Interviewer: A lone proline sits among valines, leucines and glycines on the strands that form the site on our target, pyridoxamine 5'-phosphate oxidase from Geodermatophilus.

The target sequence is: MSLPAPDHVVEDLDDPACRSLLRSARIGRLGYTRNALPAIAPVPFRVHGDRVVIPSWSGSSLVPGTSGAVVAFQVDSLDPETCTGWTVTVVGPSRSVTDPGEVAVLDALPWPAPVAWPDRCYISVVIGLLAGWRAGPRRDVPVAEPVGDGPPRLADRSR

The starting minibinder, 64 residues long, is: SKNLDEFISVAKQKPKYAKMSDKELEDMFETMKKEARKYLKKYGVTDEENIAIFVIRYIQLFGN

Here is the predicted structure of the unmutated complex.
């Protein structure tokens, strides 16, 4: 059954809510193209600045699919019994992070355990487009979060 | 082109753009690609296919 259910309300999340939920998650799904075919991989990740960073190594199948490409990344927390919860989607340019100085910075993030792969690197996805929604039971009281209207930010030009 | 056709198809499904003519949508696509090209160049992405994809994803995500 697809979301939302008939008695549910789907509300767009604003940018701060999307960023907060993204930072609270640890596993997401990376969507990319490999050999002209779509692919999806579950990946551990952290938010670092305006980027999603994903531990990897130079031999990973993810590296060719994320070098200089626009990719999608999604996290969610959906209850399978009620079909309620939220999802956040990131679309942005990706690259491999192989410079030892940059790798050392990302290694310092609070990963659950150090990755000891030979030829370690990271995949970096810029948080370019950021959108999300929440699904919940229909409510009779005012919703505290505003529904988004107007164009979302294409990019943060102040960086 | 294939990317223009996809842009138009996605736009027609969105309340914000659904009543625009194909010519207006084509002009919008070119304008949005100019902005996306400038943005993505900062991250080393210059391939026209990726630029078009980014624009299409923009309206898919935010065209309600």

How do they meet?

Designer: The binder's Leu40 and Tyr43 on helix 2, with Val45 in the following loop, gather around that proline, target Pro93. Binder helix 3 lays Asn50, Phe54, Arg57, Tyr58, Leu61 and Phe62 across a patch that includes target Val70, Val91, Leu129 and Ala131. All structures and binding changes here are computed, not measured. Each design is compared with the baseline, the best one so far.

Interviewer: Can I order Asn50Trp without worrying about losing binding?

Designer: No, predicted binding drops sharply. Binder Asn50 rests against target Ala69 and Val70 and hydrogen-bonds to the Val70 backbone. With tryptophan, no reliable binding arrangement emerges, perhaps because the bulky ring cannot fit where the small amide does.

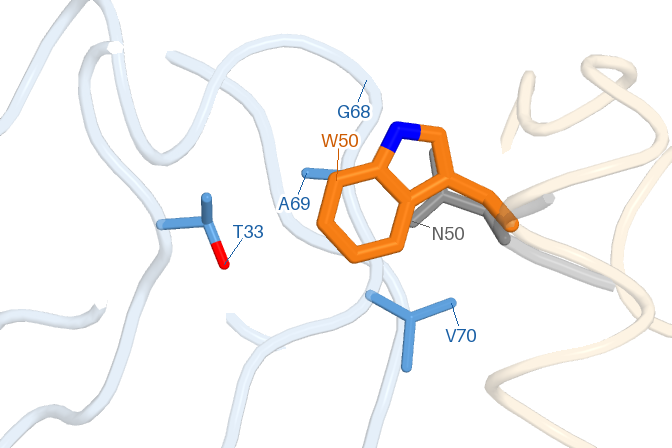
Asn50Trp laid onto the earlier pose, with the old side chain gray, the new one orange, and target residues, including Ala69 and Val70, blue. Here and below, any dashes link polar atoms that lie close in one sampled model; a bond that most other predictions lack is treated as absent in the text.

Interviewer: Should the Tyr43Phe design bind worse than the baseline?

Designer: Yes, it is predicted to be far worse. Binder Tyr43 lies against target Pro93 and Val126, whereas the phenylalanine version cannot be placed with confidence. Only the hydroxyl is removed, so it seems to matter, though the contacts do not show why.

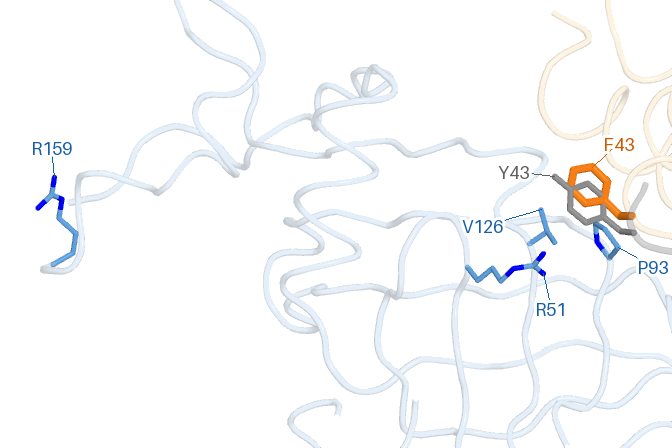
Tyr43Phe beside target Arg51, Pro93 and Val126.

Interviewer: Describe the change in predicted affinity from Glu35Trp+Phe62Tyr.

Designer: It holds steady, so neither mutation is kept. On binder helix 2, Glu35 grazes target Leu154, and tryptophan finds no lasting partner. Binder residue 62 stays on target Leu129 and trades Ala131 for Leu130, hydrogen-bonding to its backbone, while binder Val45 leaves target Pro93. Gains and losses may cancel.

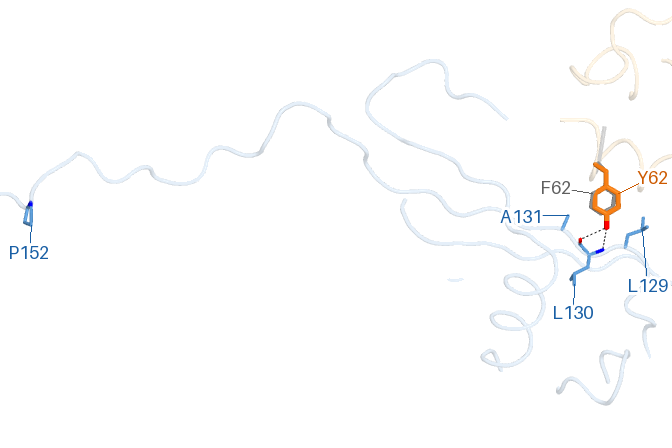
Phe62Tyr with target Leu129, Leu130 and Ala131.

Interviewer: After Asn50Leu, does the binder hold the target more or less avidly?

Designer: Much less avidly, the prediction says, with no dependable pose. Leucine is close to asparagine in size, but its side chain cannot hydrogen-bond to the backbone of target Val70. That suggests polarity matters here as well as fit.

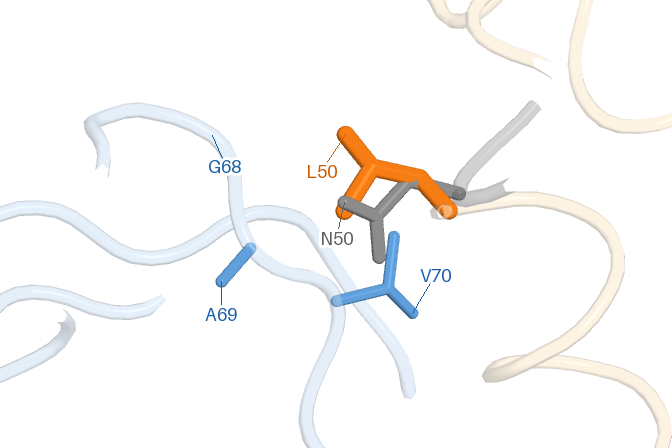
Asn50Leu near target Gly68, Ala69 and Val70.

Interviewer: Can I order Phe54Tyr without risking binding?

Designer: Yes, binding is predicted to improve, and this becomes the baseline. The ring, midway along binder helix 3, stays against target Val70, Val91 and Leu129 and gives up Leu154. Tyrosine preserves the aromatic packing and adds a polar tip, but no new hydrogen bond appears to explain the gain.

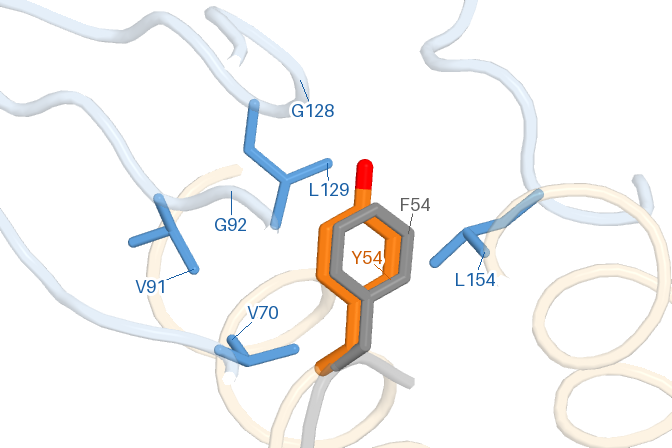
Phe54Tyr among target Val70, Val91, Leu129 and Leu154.

Interviewer: We are deciding what to keep, so should Phe7Ala+Arg57Ala bind worse than this baseline?

Designer: No, it is expected to bind better, and both mutations carry forward. Binder residue 7, on helix 1, has no stable target contact either way. Binder Ala57 touches target Val91 as arginine does, while binder Tyr39 and Tyr54 gain target Gly128 and binder Val45 loses target Pro93. Removing a long, charged side chain may let the binder settle onto this nonpolar patch, but neither mutation can be credited alone.

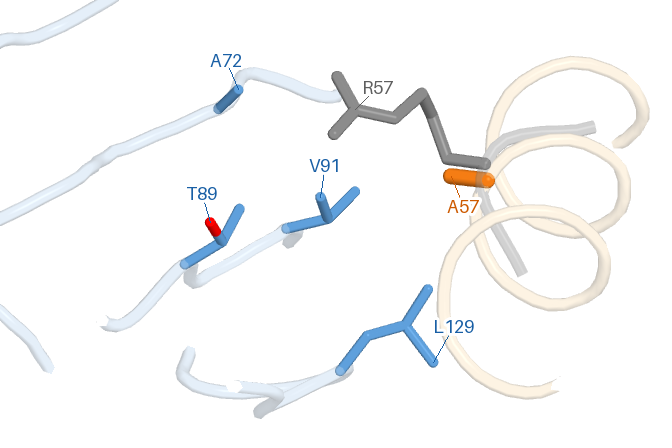
Arg57Ala facing target Ala72, Thr89, Val91 and Leu129.

Interviewer: What happens to predicted affinity with Leu40Ile+Asn50Leu?

Designer: It falls steeply. In the baseline, binder Leu40 bridges target Val70 and Pro93, and binder Asn50 supplies the hydrogen bond to the target backbone. This design has no trustworthy placement. Asn50Leu is damaging alone and could account for that, leaving the isoleucine's share unknown.

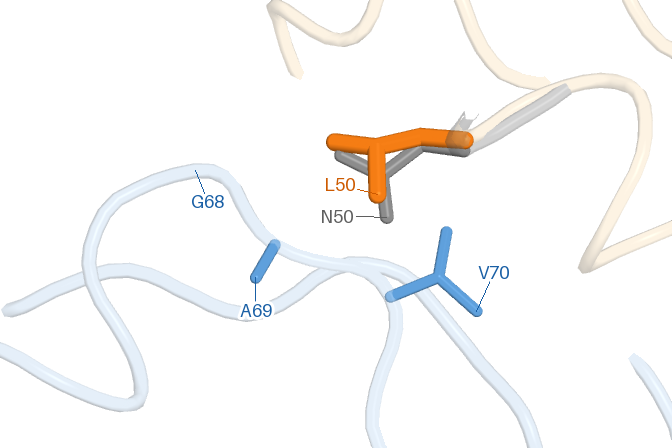
Asn50Leu laid onto the earlier pose, beside target Gly68, Ala69 and Val70.

Interviewer: After Ala18Ser+Gln60Tyr, is binding more or less avid?

Designer: Apparently neither; modelled binding is about level, and the baseline stays. Binder residue 18 sits in a loop and residue 60 on helix 3. Neither engages the target consistently before or after, so the added aromatic ring seems to go unused.

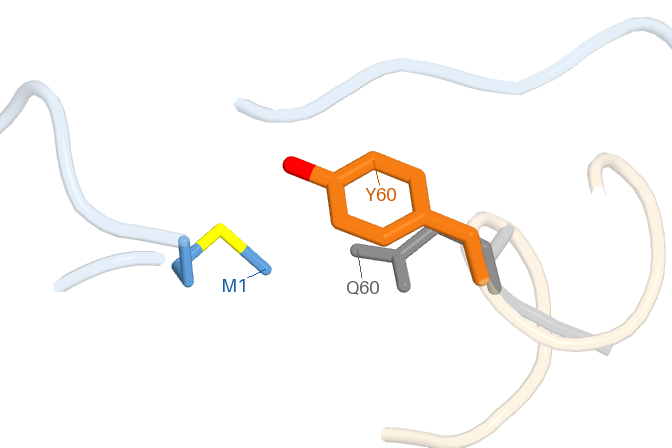
Gln60Tyr with target Met1.

Interviewer: Could I order Tyr43His+Asn50Leu and expect to retain binding?

Designer: No, a large loss is predicted. Binder His43 still meets target Pro93 and Val126, and binder Leu50 still meets target Ala69 and Val70. However, the backbone hydrogen bond is gone, and binder Tyr54 slips off target Val70. Touching the same neighbours is apparently not enough, though both mutations may contribute.

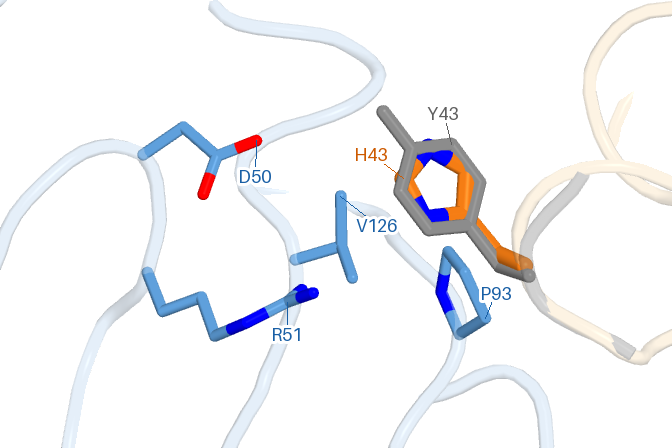
Tyr43His near target Pro93 and Val126, with the old binder laid onto the new pose.

Interviewer: Should Leu61Glu+Phe62Met bind worse than the baseline?

Designer: Yes, far worse by prediction. At the end of binder helix 3, Leu61 and Phe62 both cover target Leu129 and Ala131. Glutamate only brushes target Ala131, and methionine keeps just target Leu129. Binder Tyr54 also loses target Gly128. A charge probably suits this greasy patch poorly, and losing the ring may add to the cost.

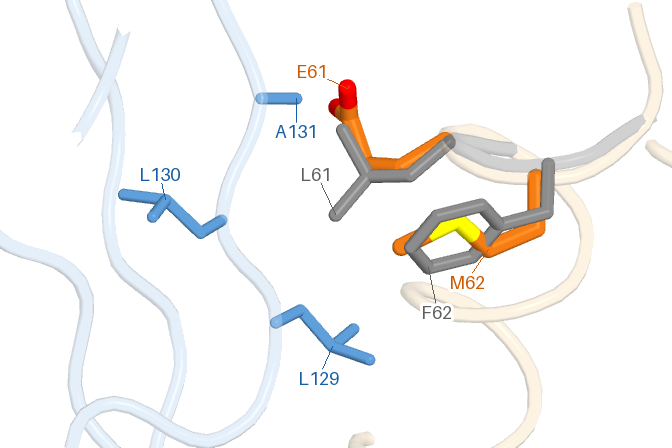
Leu61Glu+Phe62Met by target Leu129 and Ala131, with the old binder laid onto the new pose.

Interviewer: Describe how predicted affinity responds to Tyr58Ala+Leu61Phe.

Designer: It falls. Binder Ala58 still touches target Leu129, with much less side chain to offer. Binder Phe61 keeps the leucine's partners and adds target Thr89 and Val91, while binder Tyr39 leaves target Gly128. Either the lost ring or the added one could be responsible.

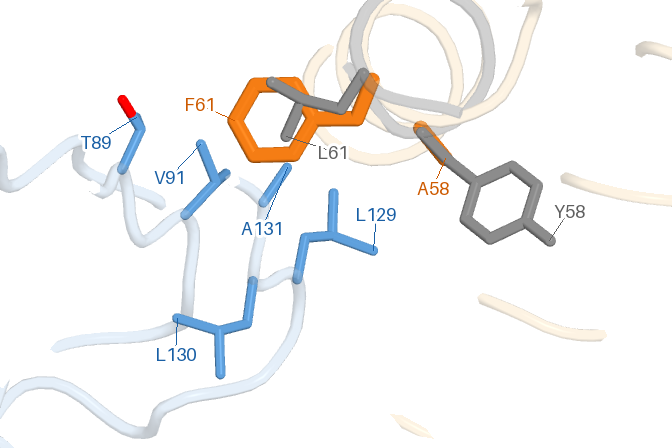
Tyr58Ala+Leu61Phe over target Thr89, Val91, Leu129 and Ala131.

Interviewer: Does Asn50His+Asn64Tyr bind more or less avidly?

Designer: Less avidly, according to the prediction. Binder His50 keeps both the packing on target Ala69 and Val70 and the backbone hydrogen bond, which may be why the drop is milder than with leucine or tryptophan. The binder's terminal Asn64 skims target Asp12, whereas tyrosine has no settled contact. Binder Tyr39 also loses target Gly128. The two mutations' effects cannot be separated.

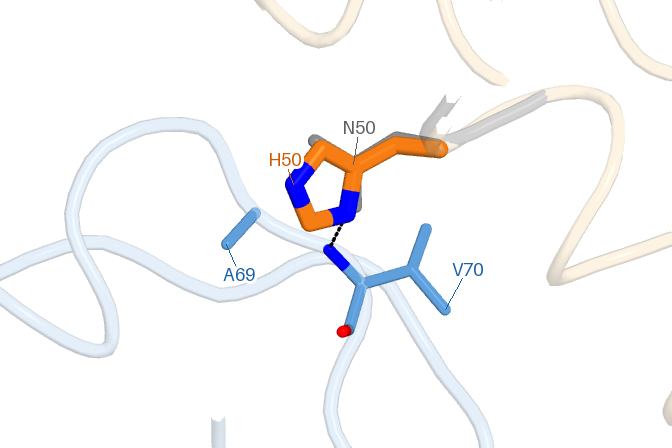
Asn50His against target Ala69 and Val70, with the old binder laid onto the new pose.

Interviewer: Can I order Leu61Phe+Asn64Asp without losing binding?

Designer: No, computed binding drops a long way. Binder Phe61 again reaches target Thr89 and Val91, but binder Phe62 comes off target Leu129 and Ala131. Binder Asp64 also puts a negative charge near target Asp12. Crowding between the rings and charge repulsion are both plausible causes.

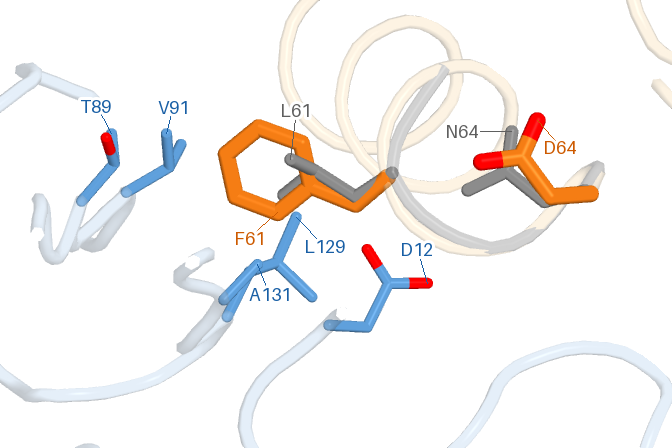
Leu61Phe+Asn64Asp with target Asp12, Val91 and Leu129, the old binder laid onto the new pose.

Interviewer: Would you expect Val45Trp to bind worse than the baseline?

Designer: Yes, the prediction is much worse. In the binder's loop, Val45 touches target Gly68, and tryptophan spreads onto target Ala69, Val70 and Pro93 too. Yet binder Tyr43 loses target Pro93, and binder Asn50 shifts its hydrogen bond from the backbone of target Val70 to that of Gly68. The big ring seems to gain its contacts by displacing its neighbours.

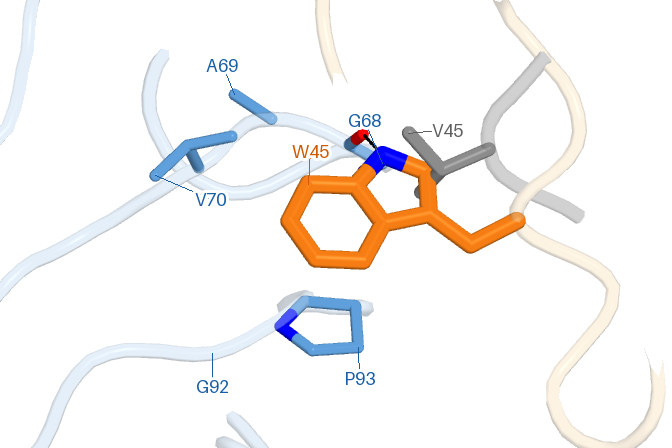
Val45Trp beside target Gly68, Ala69, Val70 and Pro93.

Interviewer: How does predicted affinity change with Tyr39Gln+Leu40Ile?

Designer: It declines. On binder helix 2, Gln39 lacks the tyrosine's contact with target Gly128, and binder Ile40 retains target Pro93 but not Val70. Isoleucine branches closer to the backbone than leucine, which may alter its reach. Either loss could matter.

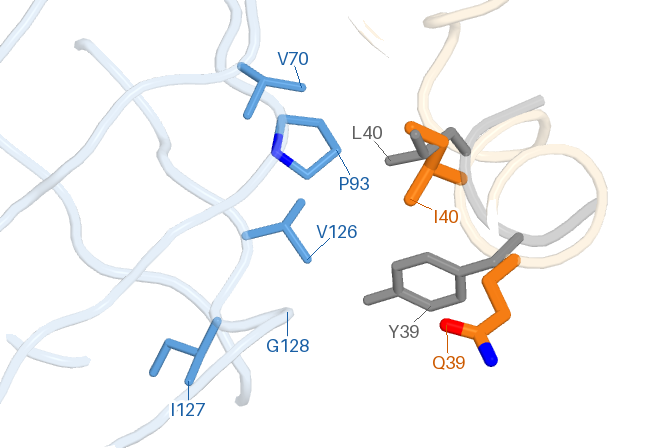
Tyr39Gln+Leu40Ile facing target Val70, Pro93 and Gly128.

Interviewer: After Tyr54His, does the design bind more or less avidly?

Designer: Less avidly, as modelled. Histidine stays on target Val70 and Leu129 but loses Val91 and Gly128, and binder Tyr39 leaves that glycine too. A smaller, more polar ring probably fills this hydrophobic centre less well.

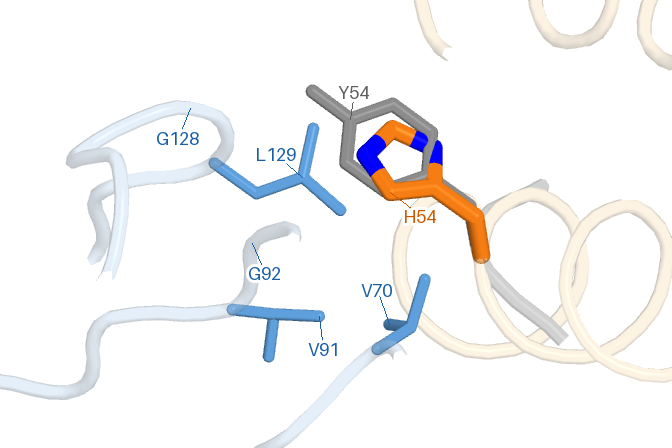
Tyr54His among target Val70, Val91, Gly128 and Leu129.

Interviewer: Can I order Ala18Ser alone without worrying about binding?

Designer: Yes, predicted binding holds steady, though the mutation is not kept. This binder loop position still has no lasting target contact. Elsewhere, binder Glu35 and Tyr58 gain hydrogen bonds to the backbones of target Ala155 and Leu154 respectively, with no evident benefit.

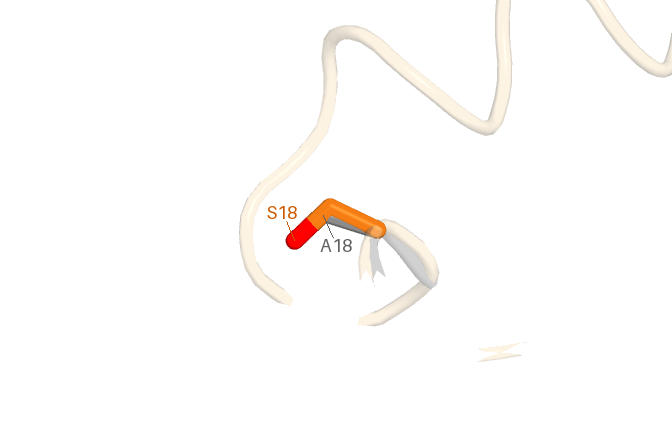
Ala18Ser, with the old binder laid onto the new pose and no target residue near enough to draw.

Interviewer: Should Leu61Phe by itself bind worse than the baseline?

Designer: Yes, it is predicted to be worse. The ring adds target Thr89 and Val91 to Leu129 and Ala131, and binder Val45 regains target Pro93. However, binder Phe62 loses target Ala131, and binder Tyr39 loses target Gly128. The extra bulk seems to disturb the surrounding fit.

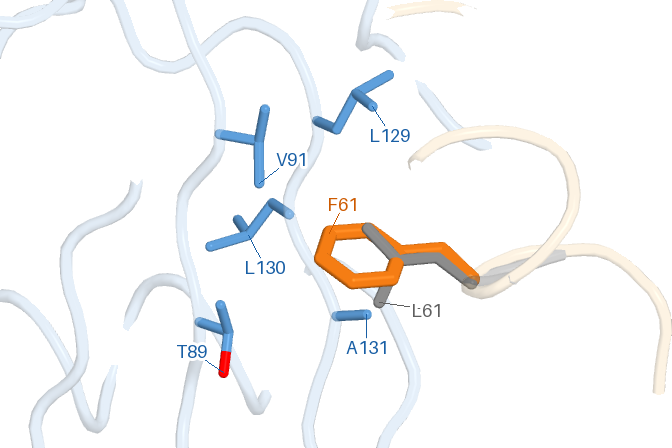
Leu61Phe by target Thr89, Val91, Leu129 and Ala131, with the old binder laid onto the new pose.

Interviewer: Which design comes out best overall?

Designer: Phe7Ala+Phe54Tyr+Arg57Ala. It is predicted to bind far better than the starting design, and its interface is modelled with confidence.

Its sequence is: SKNLDEAISVAKQKPKYAKMSDKELEDMFETMKKEARKYLKKYGVTDEENIAIYVIAYIQLFGN

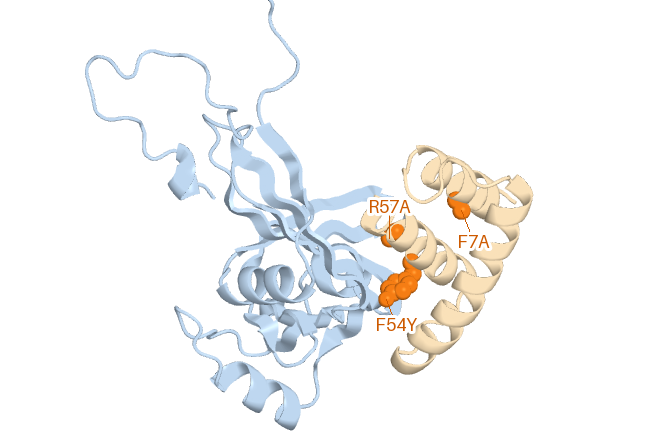
The whole final complex, with the target pale blue, the binder pale orange, and side chains that differ from the start as orange spheres.

Interviewer: What does this target want from a binder?

Designer: The predictions favor a close hydrophobic fit over the target's strands, with binder Asn50 as a small polar anchor on the backbone of target Val70. At binder position 54, tyrosine outdoes phenylalanine and histidine amid target Val70, Val91 and Leu129. Alanine is favored at binder position 57, though it is seen only alongside Phe7Ala.

Around target Pro93, they favor binder Leu40 and Tyr43, hydroxyl included, with a compact Val45 nearby. Binder Tyr39 rests on target Gly128, while binder Tyr58, Leu61 and Phe62 cover target Leu129.

They argue against tryptophan at binder positions 45 and 50, leucine at 50 and phenylalanine at 61. Negative charge at 61 or 64 also looks unfavorable, though that evidence comes from paired mutations. Above all, they discourage reaching for new contacts at the expense of those the neighbouring side chains already make.